A glutamate offers its negative charge beside the nonpolar side chains of a largely helical site on our target, a Mucoromycota protein annotated as a mitogen-activated protein kinase. The binder is a nanobody, with binding loops CDR1, CDR2 and CDR3. All structures and binding changes here are computed rather than measured.

Target sequence: MSSMSVQDAVETLSFPYYDQGLKAVAISDRDGVTLVKCLSSTASPSILEQVLPTTFAVANAQASKLGLKKNKSIVSIFGLHQVVQLDQSPLIITMVANAHANTGALLDLGNALKEITQVIVNAMQKQQAGNGGVV

Starting binder: QVQLVESGGGLVQAGGSLRLSCAASGFGVRILAAHWYRQAPGKEREWVAAIDVSGSGRHYADSVKGRFTISRDNAKNTVYLQMNSLKPEDTAVYYCNVLAADPHQLFFNYWGQGTQVTVSS

Folding the sequences together gives this model.
Amino acid sequence: MSSMSVQDAVETLSFPYYDQGLKAVAISDRDGVTLVKCLSSTASPSILEQVLPTTFAVANAQASKLGLKKNKSIVSIFGLHQVVQLDQSPLIITMVANAHANTGALLDLGNALKEITQVIVNAMQKQQAGNGGVV
Amino acid sequence: QVQLVESGGGLVQAGGSLRLSCAASGFGVRILAAHWYRQAPGKEREWVAAIDVSGSGRHYADSVKGRFTISRDNAKNTVYLQMNSLKPEDTAVYYCNVLAADPHQLFFNYWGQGTQVTVSS
């Protein structure tokens, strides 16, 4: 039994949602650098633009000024799509789905994906601590 | 290190029910998601159902919707597939597949050995 990549883990969690309107999942940093990207077979790669995570970072910072502590998620519903984004600082989870997809189901997927983002963050911290000697 | 043991398979008449169990053993392993697959002789393995870490994200193939229910008991580290209104077409070896994180924060897909389900007409 061998380990699997973070990419494969995200795909394993996400693929059951494709029949429910999910089109794409990405995990990125606040600057829009994509660490993981998964697309349903019918989705165009252009549906996951780097502007989505950078726009979220700005919007979420503004939402966090409401005096209710740090905002955790933003749901944006458009004519043909909805975008569900979760703050997993320093990472952002972005899901794009059909506008009529069940938003609650997407939030459930997002919560499951947080387990994977936490492993990524922990690995980044270990590598940063081990590679901190580059300084 | 992690072992998955499926159980609950067997021979049942059409219209009957079976409950499959997939018990995970191993120190410190957290189940992030679980899937059931099945494979009939001479056919490709097909996905049947999935459940996420929360237990509320449950998904089914169209061929089993309304008849099968996936669930999990995190205290027992066990995933279940309740199969009702069974049809001869459900005859297959059923495999559980578990996405897990170990204490070293690596991801693994673990596959059970399979349990035979046979539905007689």
């Amino acid at each position: 039994m061998s380990s699997m990549s973070v990419q494969d883990a995200v795909e394993t969690l996400s693929f059951p949602y494709y029949d429910q309107g999910l089109k794409a999942v990405a995990i990125s940093d606040r600057d829009g650098v994509t660490l993981v990207k998964c697309l349903s077979s019918t989705a165009s790669p252009s549906i996951l633009e780097q502007v989505l995570p950078t726009t979220f970072a700005v919007a979420n910072a503004q939402a966090s000024k409401l005096g209710l502590k740090k905002n955790k998620s933003i749901v944006s519903i458009f004519g043909l799509h909805q975008v569900v984004q979760l703050d997993q600082s320093p990472l952002i989870i972005t899901m794009v789905a059909n506008a009529h997809a069940n938003t609650g189901a997407l939030l459930d997927l997002g919560n499951a994906l947080k387990e994977i983002t936490q492993v990524i963050v922990n690995a980044m911290q270990k590598q940063q601590a081990g590679n901190g000697g580059v300084v | 290190q992690v072992q998955l043991v499926e159980s609950g398979g067997g021979l049942v008449q059409a219209g009957g029910s079976l409950r499959l169990s997939c018990a995970a053993s191993g120190f410190g392993v957290r189940i992030l998601a679980a899937h059931w697959y099945r494979q009939a002789p001479g056919k490709e393995r097909e996905w049947v159902a999935a459940i996420d870490v929360s237990g509320s994200g449950r998904h089914y193939a169209d061929s089993v919707k309304g008849r099968f229910t996936i669930s999990r008991d995190n205290a027992k580290n066990t995933v279940y597939l309740q199969m009702n209104s069974l049809k001869p077409e459900d005859t297959a070896v059923y495999y559980c597949n578990v996405l897990a994180a170990d204490p070293h924060q690596l991801f693994f897909n673990y596959w059970g050995q399979g349990t035979q389900v046979t539905v007689s007409s």

The binder's Phe108, in CDR3, rests against target Ser2 and Ser3. Phe108→Asn would impair recognition of the target. True?

Result: Not true; recognition is predicted to improve, and the mutation is kept. Asn108 lies against target Met1. A small polar side chain may suit this end of the target better than an aromatic ring.

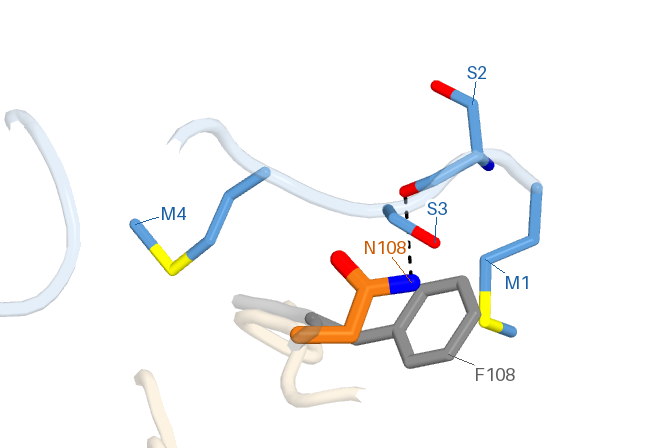
Phe108→Asn, with the old side chain gray, the new one orange, and target Met1, Ser2, Ser3 and Met4 blue. These views use one predicted model apiece and draw its polar contacts as dashes; a bond that most other predictions lack is treated as absent in the text.

Also in CDR3, Leu99 nestles among target Met4, Ala9, Thr12 and Leu13, while Asn108 meets Met1. If we introduced Leu99→Asn + Asn108→Thr, should we expect the binder to improve?

Result: No, expect a steep decline from the best design so far, with no reliable placement on the target. Burying a polar amide at 99 may be costly, though either mutation could be responsible.

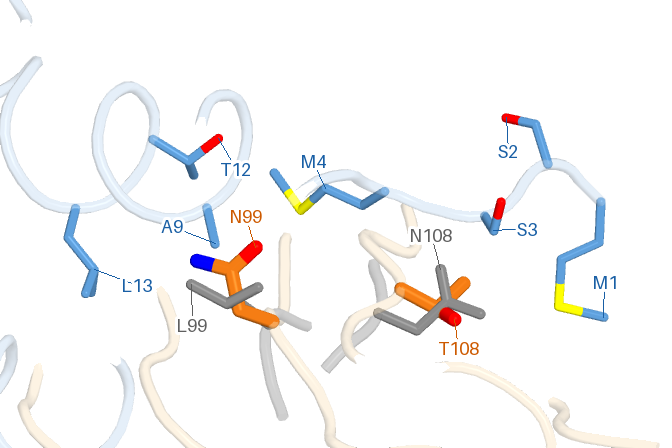
Leu99→Asn + Asn108→Thr near target Met1, Met4, Ala9, Thr12 and Leu13.

In CDR1, Leu32 leans on target Glu115. Gain, loss or no change from Leu32→Met?

Result: A large predicted loss, leaving the binder's position uncertain. Both side chains are nonpolar, so leucine's branched shape may be what matters.

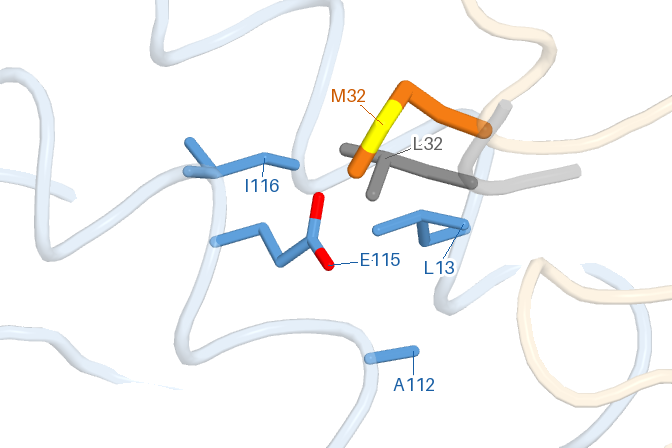
Leu32→Met near target Leu13, Ala112, Glu115 and Ile116.

His35 of CDR1 hydrogen-bonds to the backbone of target Thr12 and touches Thr12 and Phe15; the binder's Leu99 also meets Thr12. If His35→Ile + Leu99→Phe were made, would binding suffer?

Result: Yes, predicted binding suffers badly, and no convincing complex emerges. Isoleucine's side chain cannot form that hydrogen bond and phenylalanine may crowd the patch, but their effects cannot be separated.

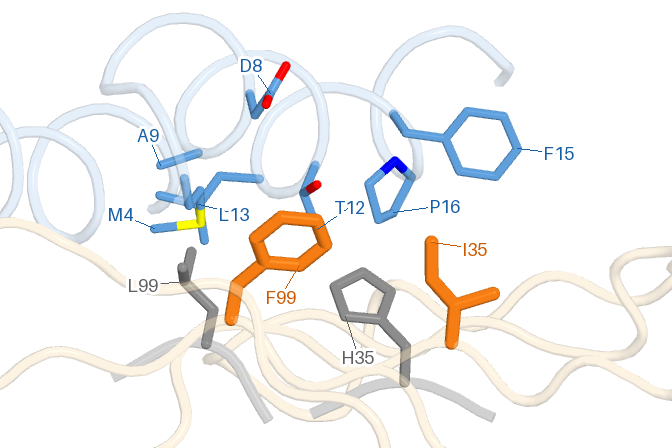
His35→Ile + Leu99→Phe near target Ala9, Thr12, Leu13 and Phe15.

Asp52 of CDR2 only grazes target Tyr17, and the binder's Asn108 touches target Met1. Asp52→Asn + Asn108→His would impair recognition. True?

Result: Not true; computed recognition stays about steady, and neither mutation is kept. Asn52 hydrogen-bonds to target Tyr17 and Asp108, while His108 meets target Ser3. New hydrogen bonds need not bring a net gain, perhaps because they replace bonds to water.

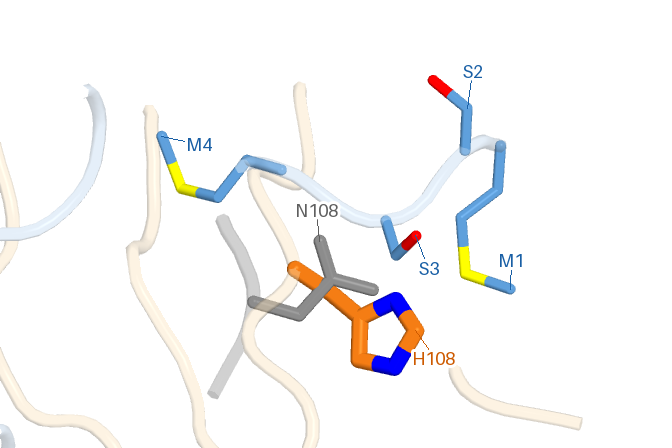
Asn108→His near target Met1, Ser2, Ser3 and Met4.

The binder therefore retains Leu99 against target Ala9 and Leu13, and Asn108 against Met1. Should we expect improvement from Leu99→Arg + Asn108→Gln?

Result: No, expect a severe decline, with no dependable bound arrangement. Long, charged arginine probably fits this mostly nonpolar patch poorly, although glutamine may contribute.

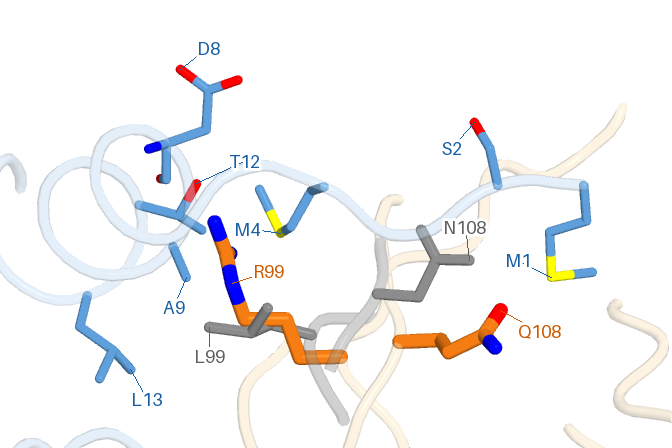
Leu99→Arg + Asn108→Gln, overlaid on the earlier design's pose, near target Met1, Met4, Ala9 and Leu13.

Leu106 of CDR3 just brushes target Val119. Gain, loss or no change from Leu106→Ala?

Result: A large modelled loss, and the binder cannot be placed with confidence. So faint a contact does not explain it.

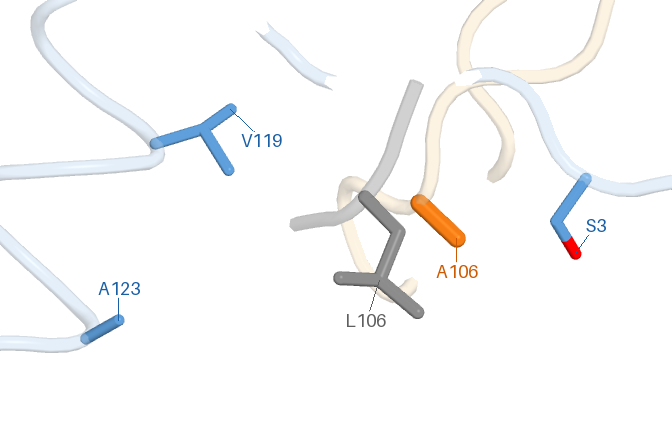
Leu106→Ala near target Ser3, Val119 and Ala123.

Leu106→Asp puts a negative charge at that same glancing contact with target Val119. Would binding suffer?

Result: Yes, binding is expected to suffer greatly, again without a trustworthy arrangement. Since alanine and aspartate both fare poorly, leucine's nonpolar bulk may support the shape of CDR3.

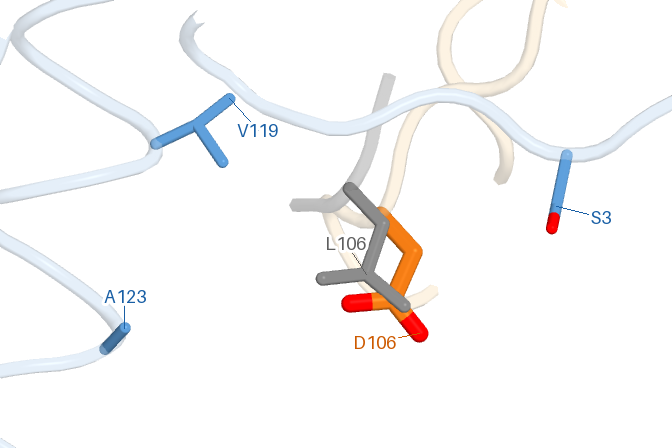
Leu106→Asp near target Ser3, Val119 and Ala123.

Return to the binder's Leu99, among target Met4, Ala9, Thr12 and Leu13. Leu99→Trp would impair recognition. True?

Result: True, predicted recognition falls sharply, and the interface is unresolved. Tryptophan's double ring is probably too large for the space.

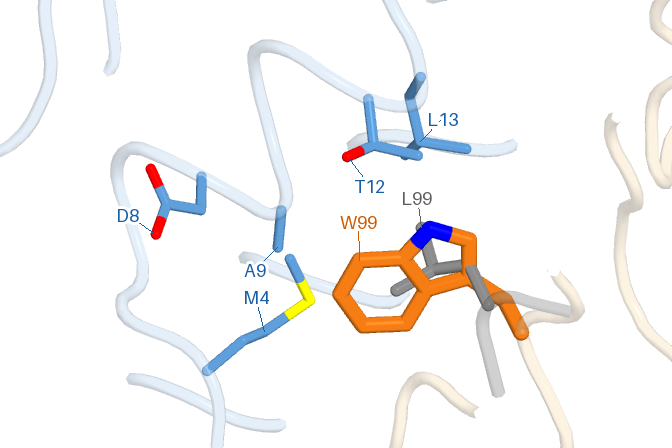
Leu99→Trp, overlaid on the earlier design's pose, near target Met4, Ala9, Thr12 and Leu13.

Asn109 of CDR3 sits against target Met4. If we introduced Asn109→Val, should we expect improvement?

Result: No, expect a large decline, with no clear binding position. A nonpolar partner looks reasonable for methionine, but valine's branching or lack of polarity may disturb the loop.

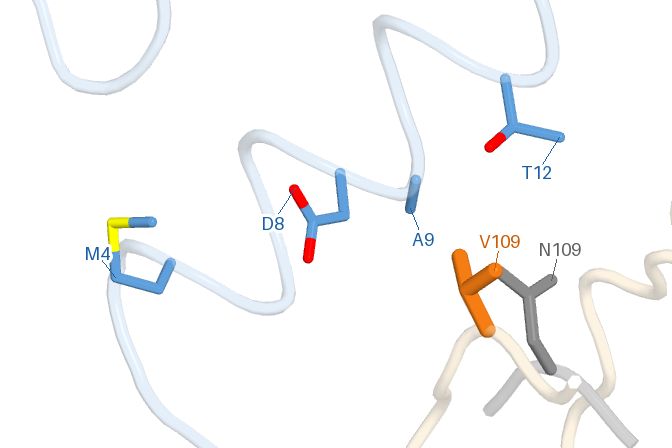
Asn109→Val near target Met4, Asp8, Ala9 and Thr12.

Leu99→Ala shortens the binder side chain that reaches target Met4, Ala9, Thr12 and Leu13. Gain, loss or no change?

Result: A heavy computed loss, with no credible complex. A methyl group probably leaves the space underfilled, suggesting that fit matters as well as nonpolar character.

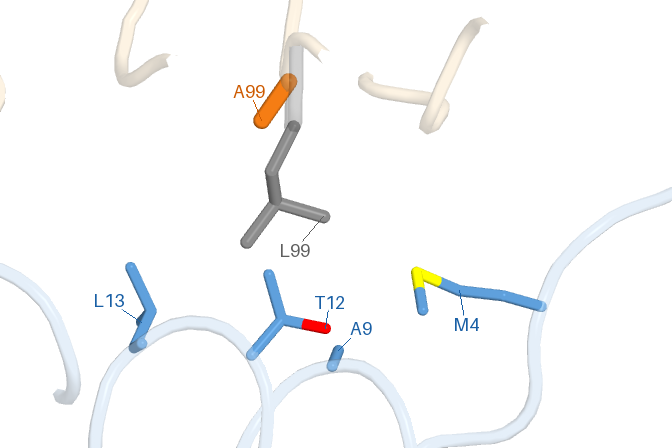
Leu99→Ala, overlaid on the earlier design's pose, near target Met4, Ala9, Thr12 and Leu13.

Gly55 of CDR2 has no consistent target contact, whereas the binder's Asn109 touches target Met4. If Gly55→Thr + Asn109→Ser were made, would binding suffer?

Result: No, predicted binding improves, and both mutations join Asn108 in the best design so far. Thr55 reaches target Asn111, Ser109 makes no lasting contact, and the binder's Ala50 loses touch with target Pro16. The added CDR2 contact may help, or small, polar serine may suit CDR3; neither is tested alone.

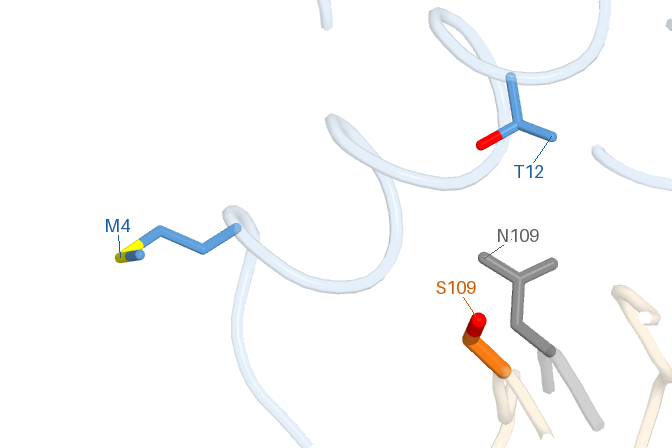
Asn109→Ser near target Met4 and Thr12.

Arg30 of CDR1 forms a salt bridge with target Glu115, and the binder's Thr55 rests on target Asn111. Arg30→Lys + Thr55→Val would impair recognition. True?

Result: Not true; modelled recognition improves, and both are carried forward. Lys30 preserves the salt bridge, while Val55 skims target Asp108. Nearby in CDR2, Val53 now meets target Ala112, Ser54 touches Asp108, and Ser56 gains a backbone hydrogen bond to Asp108. The benefit may come from a better-seated loop, though it cannot be assigned to either mutation.

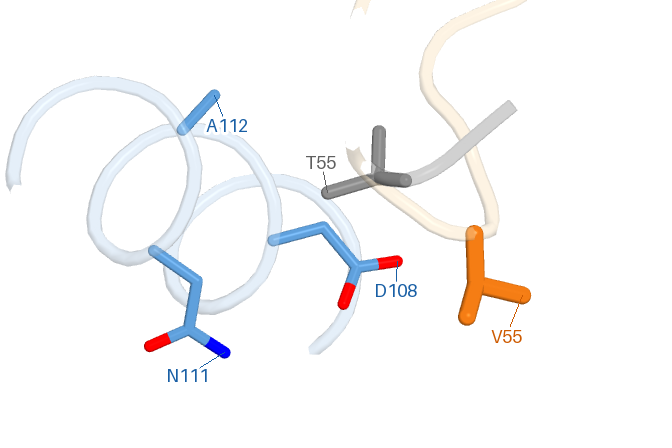
Thr55→Val near target Asp108, Asn111 and Ala112.

The binder's Leu32 and Ser54 contact target Glu115 and Asp108, respectively. If we introduced Leu32→Phe + Ser54→Ile, should we expect improvement?

Result: No, expect a decline. Phe32 touches target Glu115 and Ile116, and Ile54 meets Ala112 and Glu115. The binder's Val55 and Gln105 also settle against target Asp108 and Val119. However, CDR2 loses the hydrogen bond from Asp52 to target Tyr17, the backbone bond from Ser56 to Asp108, and Val53's contact with Ala112. The extra bulk may displace the loop, costing more than the new packing returns.

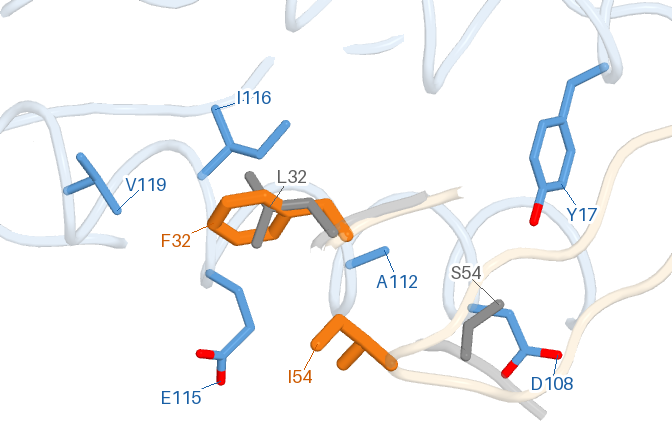
Leu32→Phe + Ser54→Ile near target Tyr17, Asp108, Ala112, Glu115 and Ile116.

The binder's Leu99 now lies against target Ala9, Thr12 and Leu13. Gain, loss or no change from Leu99→Tyr?

Result: A large predicted loss. Tyr99 touches target Met4 and Thr12 but misses Ala9 and Leu13. The binder's His35 loses its hydrogen bond to target Thr12, and framework Trp47 parts from target Pro16. The ring probably pushes this part of the interface apart.

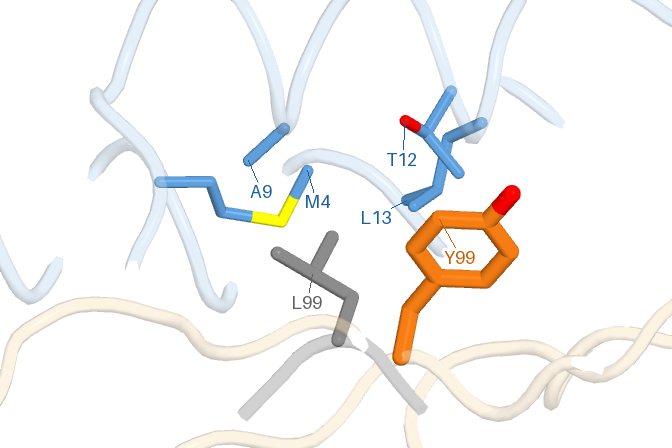
Leu99→Tyr near target Met4, Ala9, Thr12 and Leu13.

The best design overall carries Arg30→Lys + Gly55→Val + Phe108→Asn + Asn109→Ser. It is predicted to bind far better than the starting nanobody, with moderate confidence in its modelled interface.

Final binder: QVQLVESGGGLVQAGGSLRLSCAASGFGVKILAAHWYRQAPGKEREWVAAIDVSVSGRHYADSVKGRFTISRDNAKNTVYLQMNSLKPEDTAVYYCNVLAADPHQLFNSYWGQGTQVTVSS

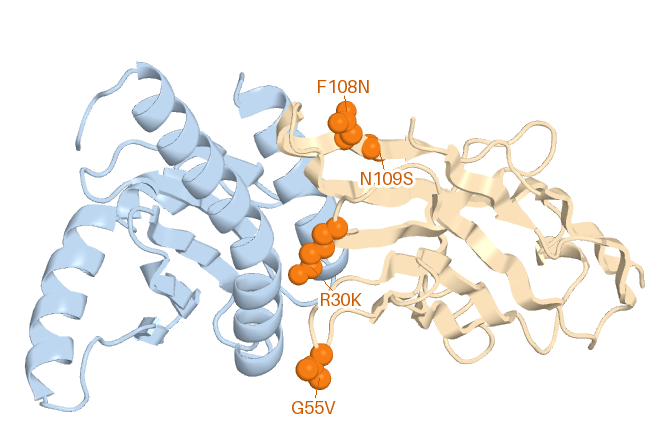
The final complex, with the target pale blue, the binder pale orange, and side chains that differ from the start as orange spheres.

For this target, the predictions favor leucine at binder position 99, against target Ala9, Thr12 and Leu13, and leucine at 32 and 106 as well. They favor lysine at 30, facing target Glu115, together with valine at 55, in a CDR2 whose Asp52 and Ser56 hydrogen-bond to target Tyr17 and Asp108. Small polar side chains suit binder positions 108 and 109.

Other binder residues support the modelled interface but are never tested alone. His35 hydrogen-bonds to target Thr12, and His59 to Tyr17 and Gln20. Aromatic Trp47 covers target Phe15 and Pro16, while Phe107 sits among Val6, Ala9, Ile116 and Val119.

The predictions argue against shrinking or enlarging the binder's Leu99, and against methionine at 32, alanine or aspartate at 106, valine at 109, and added bulk at 32 and 54 together that sacrifices CDR2's hydrogen bonds.